# Fitting an antibody to a winged helix-turn-helix domain

The surface covered by this antibody consisted of two helical stretches and the glycine-containing loop between them. It offered positive charges, hydrophobic side chains and exposed backbone. The target was an ArnR1-like winged helix-turn-helix domain-containing protein from a Candidatus Verstraetearchaeota archaeon.

Target sequence: MLEVRNKHRGDSQKMSEEKLSETELAILDALRKGMTSRGDISKHVMKIVAKSRQYGGSAALRGFAIVFGDSLESLVKKGILEKKGGIFGEKYSLTDKGKEIVARYEEELNKLKAD

Starting antibody Fv: VH: QVQLPESGPRLVKPSETLSLTCSVSGELKSYEVLLITWIRQHPGKGLEWIGNILEFGNTNYSPSLKTRLTISIDTSKNQFYLRLNSATAADTAVYYCARMLFNFATSRGIDRGLDVWGQGTTVTVSS VL: DIVMTQSPLSLPVTPGEPASISCRSSQSVEDSNGINYLDWYLQKPGQSPQLLIYLASKRASGVPDRFSGSGSGTYFTLKISRVEAEDVGVYYCMQSVDDSNTFGQGTKVEIK

Here is the predicted structure of the unmutated complex.
């Protein structure tokens, strides 16, 4: 699991031109729903990803946290999100480019929630 | 300060369901994810992992108990539940809940093991 | 399941002297990033277990520096540099690398 998640840094370079990962789509879904803090976004993303998986071991959860962090950073580097740091943690928002991408991926984003 | 008191009936008859509650108190930050683990200890024996549950409801069960075991959560009460069906004398033990906390506020999520344990509750399965 | 095997199972000690406990796993508890998901717990007489060491080598809050952990992969050691009377109890290693976590059998440390 972790090896596949680490490959997302290389995939994120390609993804700016091709396709967003499940984790990146889940991040965008959180942001289009008004979540801005890293904590709120991560809880939302975990709910989406964890519905299809069991998480009992620390390695699996640690692997998620690494991929999540790398996905956030990749989206910022691509100009899809902007990051505002502060003493009390980082906040994120969609850029104009990010809003266009959310609109483009609306069908995929709607499919993330089984409920 | 997080506390994890366990509660439930201390005497259970054979064939009945063993039911315990772990109540989680204290503040959790919005970027923290809680995993509750149930552990038991038979008289004079070592620790046995039973199973765990993420606050999102995902569970893992010990293979030896899996067919009788249900671990669940009530998020509105911050309570976690253990149900073990068809109890036998072999289920007599001290039952603990313990937490593992994941912090996702940084790019490197971190856990610190089972850092808070309840006081334990003794369950006796006997006629 | 990953089997955790501790040695010794019983360890009589003299206060002031060092002690060492080993834990061996049937499979690696190391992830692809080199992190070892191996904890050490102490259960003092009549008490709940308490965390001593997490991630193989990190001391939990409030744990004296006479406790140290080391190892990687499938073999781990807990060392107490100078045993004190309050260190008596049963020591457990635990792996949390996979979905089904497991404890070692325990090592009972007691004063000679």
């Amino acid at each position: 699991m972790l090896e596949v998640r680490n490959k997302h840094r290389g995939d994120s370079q390609k993804m700016s031109e091709e396709k967003l990962s499940e984790t990146e789509l889940a991040i965008l879904d959180a942001l289009r729903k008004g979540m801005t803090s890293r904590g709120d976004i991560s809880k939302h993303v975990m709910k989406i990803v964890a519905k299809s998986r069991q998480y009992g071991g620390s390695a699996a959860l640690r692997g998620f946290a690494i991929v999540f962090g790398d996905s956030l950073e990749s989206l910022v580097k691509k100009g899809i999100l902007e990051k505002k740091g502060g003493i009390f943690g980082e906040k994120y928002s969609l850029t104009d480019k990010g809003k266009e991408i959310v609109a483009r991926y609306e069908e995929e984003l709607n499919k993330l929630k089984a409920d | 300060q997080v506390q994890l008191p366990e509660s439930g009936p201390r005497l259970v008859k054979p064939s009945e369901t063993l039911s315990l509650t772990c109540s989680v108190s204290g503040e959790l930050k919005s970027y923290e994810v809680l995993l509750i683990t149930w552990i038991r200890q038979h008289p004079g024996k070592g620790l046995e992992w039973i199973g765990n549950i993420l606050e999102f409801g995902n569970t893992n069960y010990s293979p030896s108990l899996k067919t009788r075991l249900t671990i669940s959560i009530d998020t509105s009460k911050n309570q976690f539940y253990l149900r073990l069906n068809s109890a036998t004398a072999a289920d007599t033990a001290v039952y603990y809940c313990a937490r593992m906390l994941f912090n996702f506020a940084t790019s490197r999520g971190i856990d610190r093991g089972l850092d808070v344990w309840g006081q334990g509750t003794t369950v006796t399965v006997s006629s | 399941d990953i089997v955790m095997t501790q040695s010794p199972l019983s360890l009589p000690v003299t206060p002031g002297e060092p002690a060492s406990i080993s834990c061996r796993s049937s499979q690696s508890v190391e992830d692809s990033n080199g992190i070892n998901y191996l904890d050490w717990y102490l259960q003092k007489p009549g008490q709940s277990p308490q965390l001593l060491i997490y991630l193989a080598s990190k001391r939990a809050s409030g744990v004296p520096d006479r406790f140290s952990g080391s190892g990687s992969g499938t073999y781990f050691t807990l060392k107490i540099s100078r045993v004190e009377a309050e260190d008596v109890g049963v020591y457990y290693c635990m792996q949390s690398v996979d979905d089904s976590n497991t404890f070692g059998q325990g090592t009972k440390v007691e004063i000679k």

All structures and binding effects described here came from computation rather than measurement. Residues are numbered sequentially along each chain, not by an antibody scheme. Each trial applied swaps to the best design so far, called the template.

## 1. Heavy-chain S107P + light-chain S96T

Heavy-chain S107, in CDR-H3, grazed target R38, A65 and G69. Light-chain S96, in CDR-L3, hydrogen-bonded to target S58 through both backbone and side chain. The variant was predicted to bind more tightly than the starting design and became the template.

The proline additionally brushed target I66, while the threonine kept only the backbone bond. Heavy-chain F102 now packed against target R62 and A65, and heavy-chain D111 formed a salt bridge with that arginine. Proline may have stiffened CDR-H3 usefully, but neither swap was tested alone.

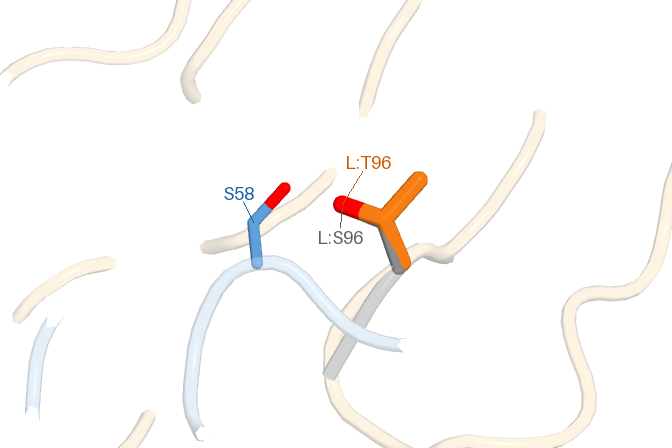
Light-chain S96T beside target S58, with the old side chain gray, the new one orange and the target blue. Dashes in these pictures mark polar contacts in a single prediction; only those that persist from model to model count as bonds in the text.

## 2. Heavy-chain N58E + light-chain D99V

Heavy-chain N58, in CDR-H2, hydrogen-bonded to the backbone of target A50. Light-chain D99, in CDR-L3, rested against target Q54 and G56 and bonded to the backbone of G56 and G57. With both swaps applied, predicted binding was reduced, and the template stayed.

The glutamate merely skimmed target A50 and R53, and the valine retained only the packing on Q54. Losing hydrogen bonds to the target's backbone at both positions probably mattered.

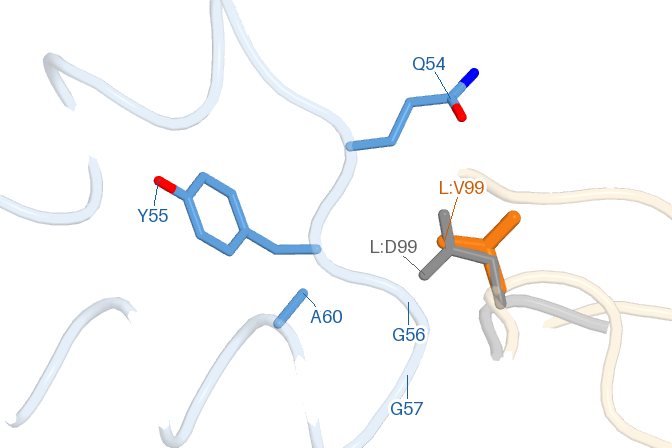
Light-chain D99V with target Q54, Y55, G56, G57 and A60.

## 3. Heavy-chain M100R

Heavy-chain M100, in CDR-H3, lightly touched target S58 and L61. Applied to the template, the swap was computed to disfavor binding and was dropped.

The arginine only grazed target S58, which lost its contacts with heavy-chain D111 and light-chain Y37. Target R62 traded its bond to heavy-chain G109 for light-chain contacts. In this pose, the new charge apparently disturbed its neighbors without gaining a hydrogen bond to the target.

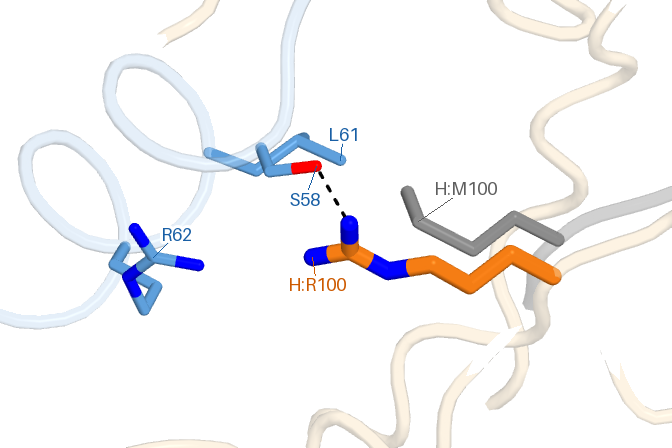
Heavy-chain M100R with target S58, L61 and R62.

## 4. Heavy-chain N58S + G109Y

Heavy-chain N58 held the backbone of target A50, while the backbone of heavy-chain G109, in CDR-H3, bonded to target R62. With these swaps, the modelled association seemed to deteriorate, so neither was kept.

Both bonds disappeared: the serine made only glancing contacts, and the tyrosine found no steady partner. Serine may have been too short here, or the loop may have needed glycine's flexibility.

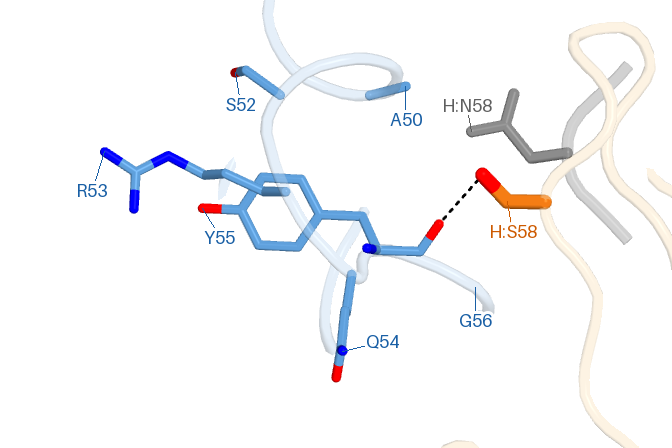
Heavy-chain N58S with target A50 and S52 through G56.

## 5. Heavy-chain N58S + N103D + light-chain N101D

Heavy-chain N58 and light-chain N101, in CDR-L3, bonded to the target's backbone at A50 and G56, respectively. Heavy-chain N103, in CDR-H3, had no lasting target contact. This binder was predicted to be far looser than the template and was discarded.

The pose shifted. The serine bonded to the backbone of target Y55, heavy-chain D103 stayed out of contact, and light-chain D101 only brushed target S58. Target G56 also lost its bond to heavy-chain N52, suggesting a weakened hold on the loop.

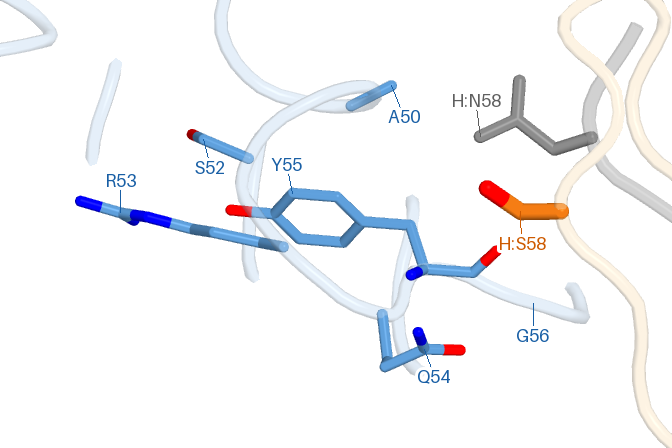
Heavy-chain N58S near target A50 and S52 through G56.

## 6. Light-chain N101D

This trial isolated the swap at light-chain N101, a partner of the target G56 backbone. With it applied, binding was expected to be greatly reduced, and the template stood.

No reliable pose emerged, so new contacts could not be read. Aspartate lacks asparagine's hydrogen-bond donor, which this template may have depended on.

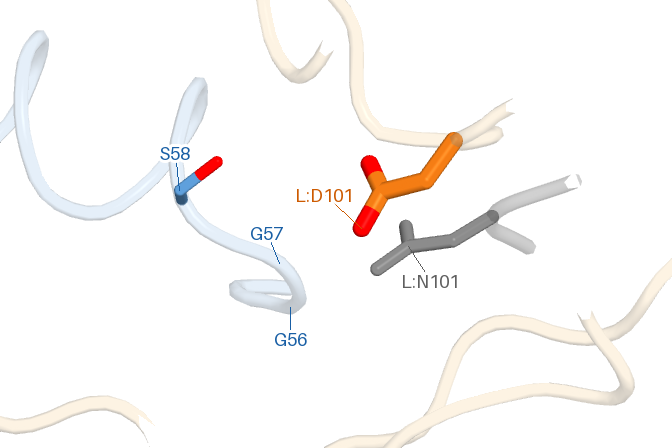
Light-chain N101D with target G56, G57 and S58.

## 7. Heavy-chain V33I + G109R

Heavy-chain V33, in CDR-H1, lay against target K43, and heavy-chain G109 bonded to target R62. Applied to the template, the pair disfavored predicted binding and was set aside.

The larger isoleucine also reached target M46, but heavy-chain F104 lost its contact there. The arginine gave up the bond to target R62, as tyrosine had. Losing glycine was a plausible shared cause, though never isolated.

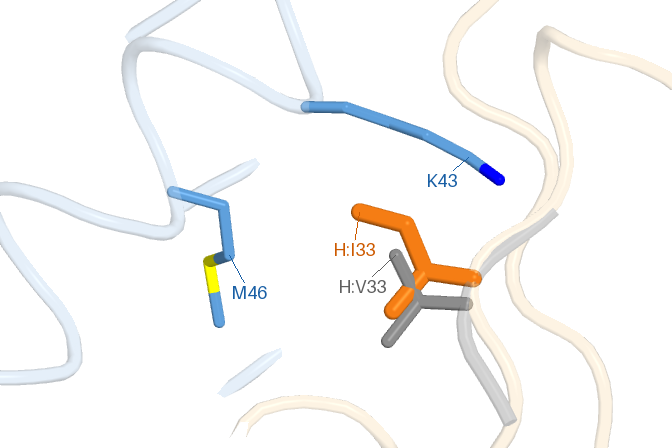
Heavy-chain V33I with target K43 and M46.

## 8. Heavy-chain N58S + M100R + N103D

In the heavy chain, N58 bonded to target A50, M100 skimmed target S58 and L61, and N103 had no steady target partner. With all three swapped, the computed association appeared to weaken, and the template remained.

The serine kept the bond and leaned on target Y55, while the arginine and aspartate made little or no contact. Heavy-chain G109 released target R62, and light-chain Y37 left target S58 and A59. The resemblance to trial 3 suggested that the arginine contributed.

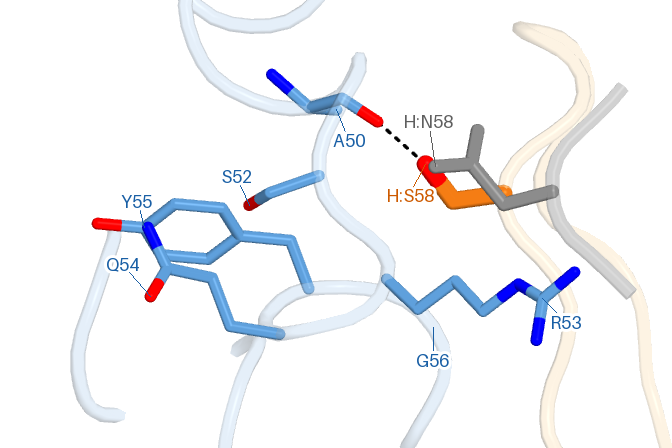
Heavy-chain N58S alongside target A50 and S52 through G56.

## 9. Heavy-chain K29I

Heavy-chain K29, in CDR-H1, sat just within reach of target K43. The variant was predicted to bind more tightly than the template and replaced it.

The isoleucine made no steady target contact, but the pose moved. The backbone of heavy-chain S30 bonded to target K43, and heavy-chain F56 and N58 settled against target A50 and Y55, respectively, while some CDR-H3 contacts lapsed. Removing a positive charge near the target's lysine may have relieved repulsion.

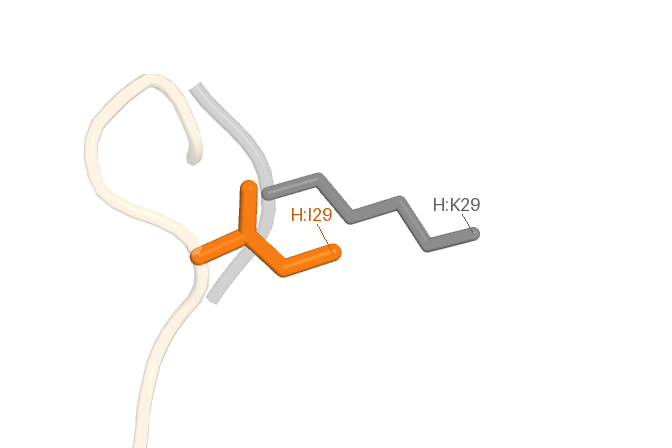
Heavy-chain K29I, with no target residue close enough to draw.

## 10. Heavy-chain N58S

Heavy-chain N58 now bonded to the backbone of target A50 and R53 and packed against Y55. With the swap applied, modelled binding was reduced, so asparagine stayed.

Serine kept only the bond to target A50, and heavy-chain F56 lost its packing there. With these neighbors, the shorter side chain apparently could not span the same sites.

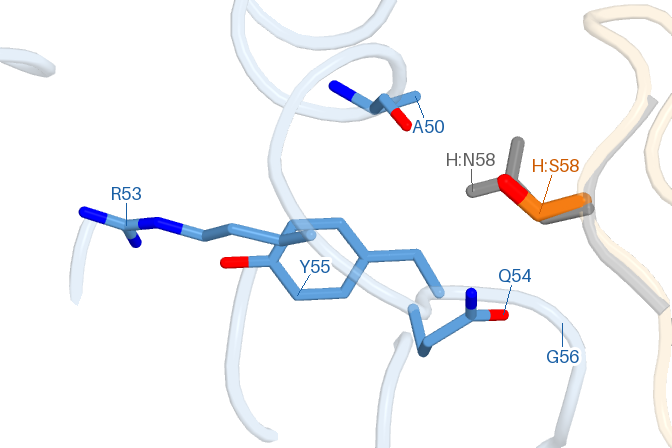
Heavy-chain N58S with target A50 and R53 through G56.

## 11. Heavy-chain M100R

Heavy-chain M100 now grazed only target S58. Applied to this template, the swap was predicted to be binding-neutral and was not adopted.

Arginine made the same faint contact. Unlike in trial 3, the surrounding contacts held, which probably explained the absence of a penalty.

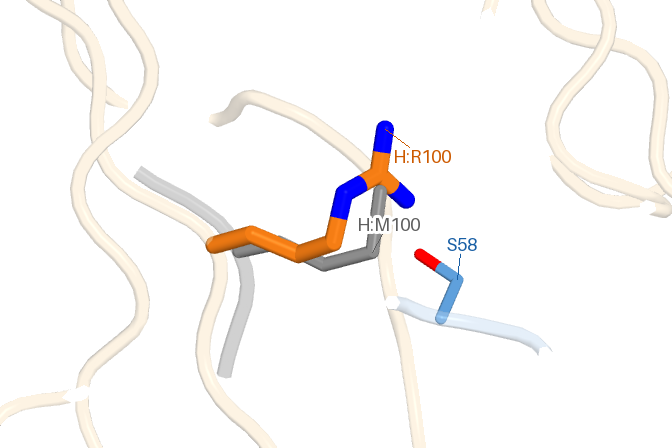
Heavy-chain M100R with target S58.

## 12. Light-chain V29L

Light-chain V29, in CDR-L1, had no stable contact with the target. With leucine there, the modelled association seemed to hold, and the template was unchanged.

Leucine likewise stayed clear of the target, so this conservative swap probably had little to alter.

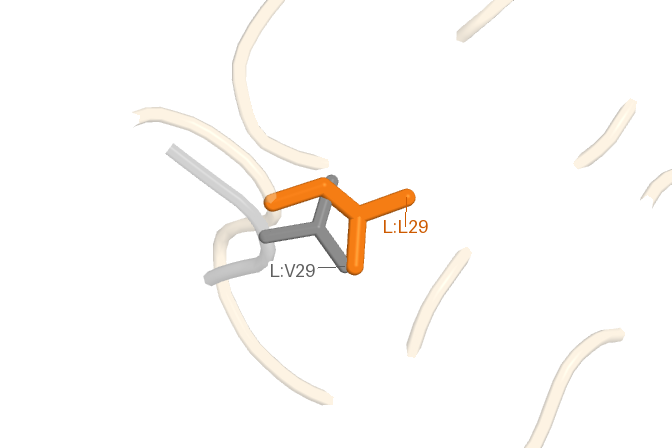
Light-chain V29L, with no target residue near enough to show.

## 13. Heavy-chain N58S + M100R + light-chain N101D

Heavy-chain N58 engaged target A50, R53 and Y55, while heavy-chain M100 and light-chain N101 each brushed target S58. The combination was predicted to bind more tightly and became the template.

The serine bonded to the backbone of target R53 and Y55 and packed against Q54 and Y55. The arginine now hydrogen-bonded to target S58, which the aspartate grazed. Heavy-chain L35 and L54 gained packing, although heavy-chain D111 lost its salt bridge.

None of these swaps had helped alone. The arginine and aspartate, both near target S58, may have balanced each other's charge. Light-chain N101 had also already lost its bond to target G56, perhaps making it cheaper to replace than in trial 6.

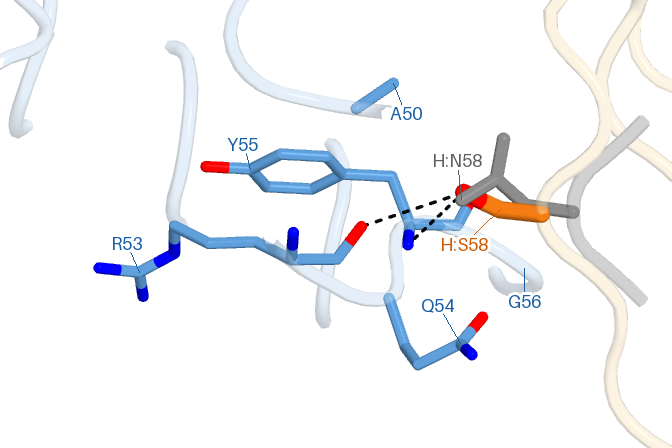
Heavy-chain N58S near target A50 and R53 through G56.

## 14. Heavy-chain I110P

Heavy-chain I110, in CDR-H3, made no persistent target contact. With the swap applied, predicted binding was maintained, and the template was retained.

Proline made none either. Heavy-chain L35 gained target G57 while heavy-chain F104 lost target S42, possibly an even trade.

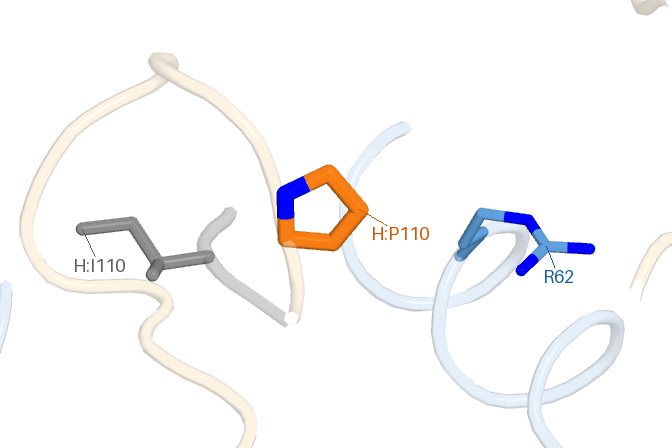
Heavy-chain I110P with target R62.

## 15. Heavy-chain F56W + P107I + light-chain D99L

Heavy-chain F56, in CDR-H2, lay across target K43, M46 and K47, and heavy-chain P107 rested on target R38. Light-chain D99 touched target G57 and bonded to the target's backbone at S58, A59 and A60. Applied to the template, these swaps were computed to disfavor binding strongly and were dropped.

The tryptophan exchanged target K43 for A50, the isoleucine only skimmed target R38 and A65, and the leucine lay against target Q54 and Y55. Aspartate can cap the exposed backbone amides at the start of a helix, whereas leucine cannot. That loss probably hurt, though the three effects were not separated.

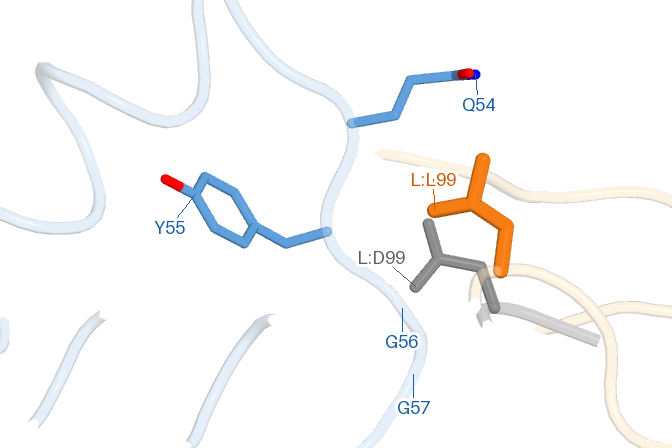
Light-chain D99L with target Q54 through G57, the old binder laid onto the new pose.

## The final design and what the target wants

The best design came from trial 13 and was predicted to bind far better than the start. It carried heavy-chain K29I + N58S + M100R + S107P and light-chain S96T + N101D.

Final sequence: VH: QVQLPESGPRLVKPSETLSLTCSVSGELISYEVLLITWIRQHPGKGLEWIGNILEFGSTNYSPSLKTRLTISIDTSKNQFYLRLNSATAADTAVYYCARRLFNFATPRGIDRGLDVWGQGTTVTVSS VL: DIVMTQSPLSLPVTPGEPASISCRSSQSVEDSNGINYLDWYLQKPGQSPQLLIYLASKRASGVPDRFSGSGSGTYFTLKISRVEAEDVGVYYCMQTVDDSDTFGQGTKVEIK

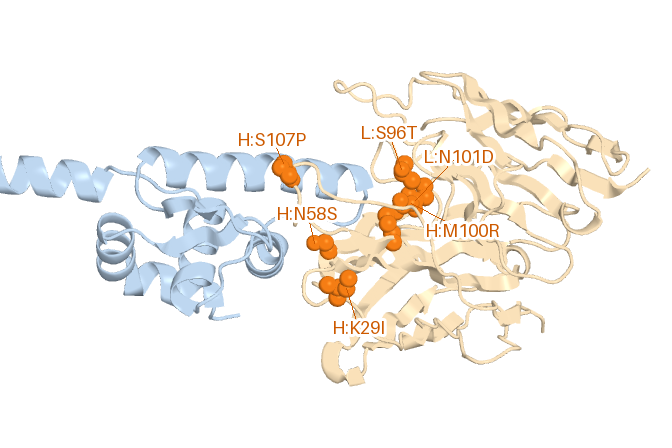
The final complex, with the target pale blue, the binder pale orange and side chains that differ from the start as orange spheres.

The predictions favored hydrophobic side chains over the helices: heavy-chain L54, F56, F102 and F104 together covered target M46, L61, F64 and A65. Target K43 suited an acidic partner, heavy-chain E55, and an uncharged residue at heavy-chain position 29. Target R62 was held by light-chain Y37 and the CDR-L3 backbone.

Along the target's loop and the start of the next helix, the predictions favored short polar side chains that bond to backbone: heavy-chain N52 and S58, and light-chain D99. That serine paid off only in company with heavy-chain R100 and light-chain D101.

They argued against introducing those three swaps singly and, less certainly because other swaps came along, against hydrophobic residues at light-chain position 99 or bulky ones at heavy-chain position 109.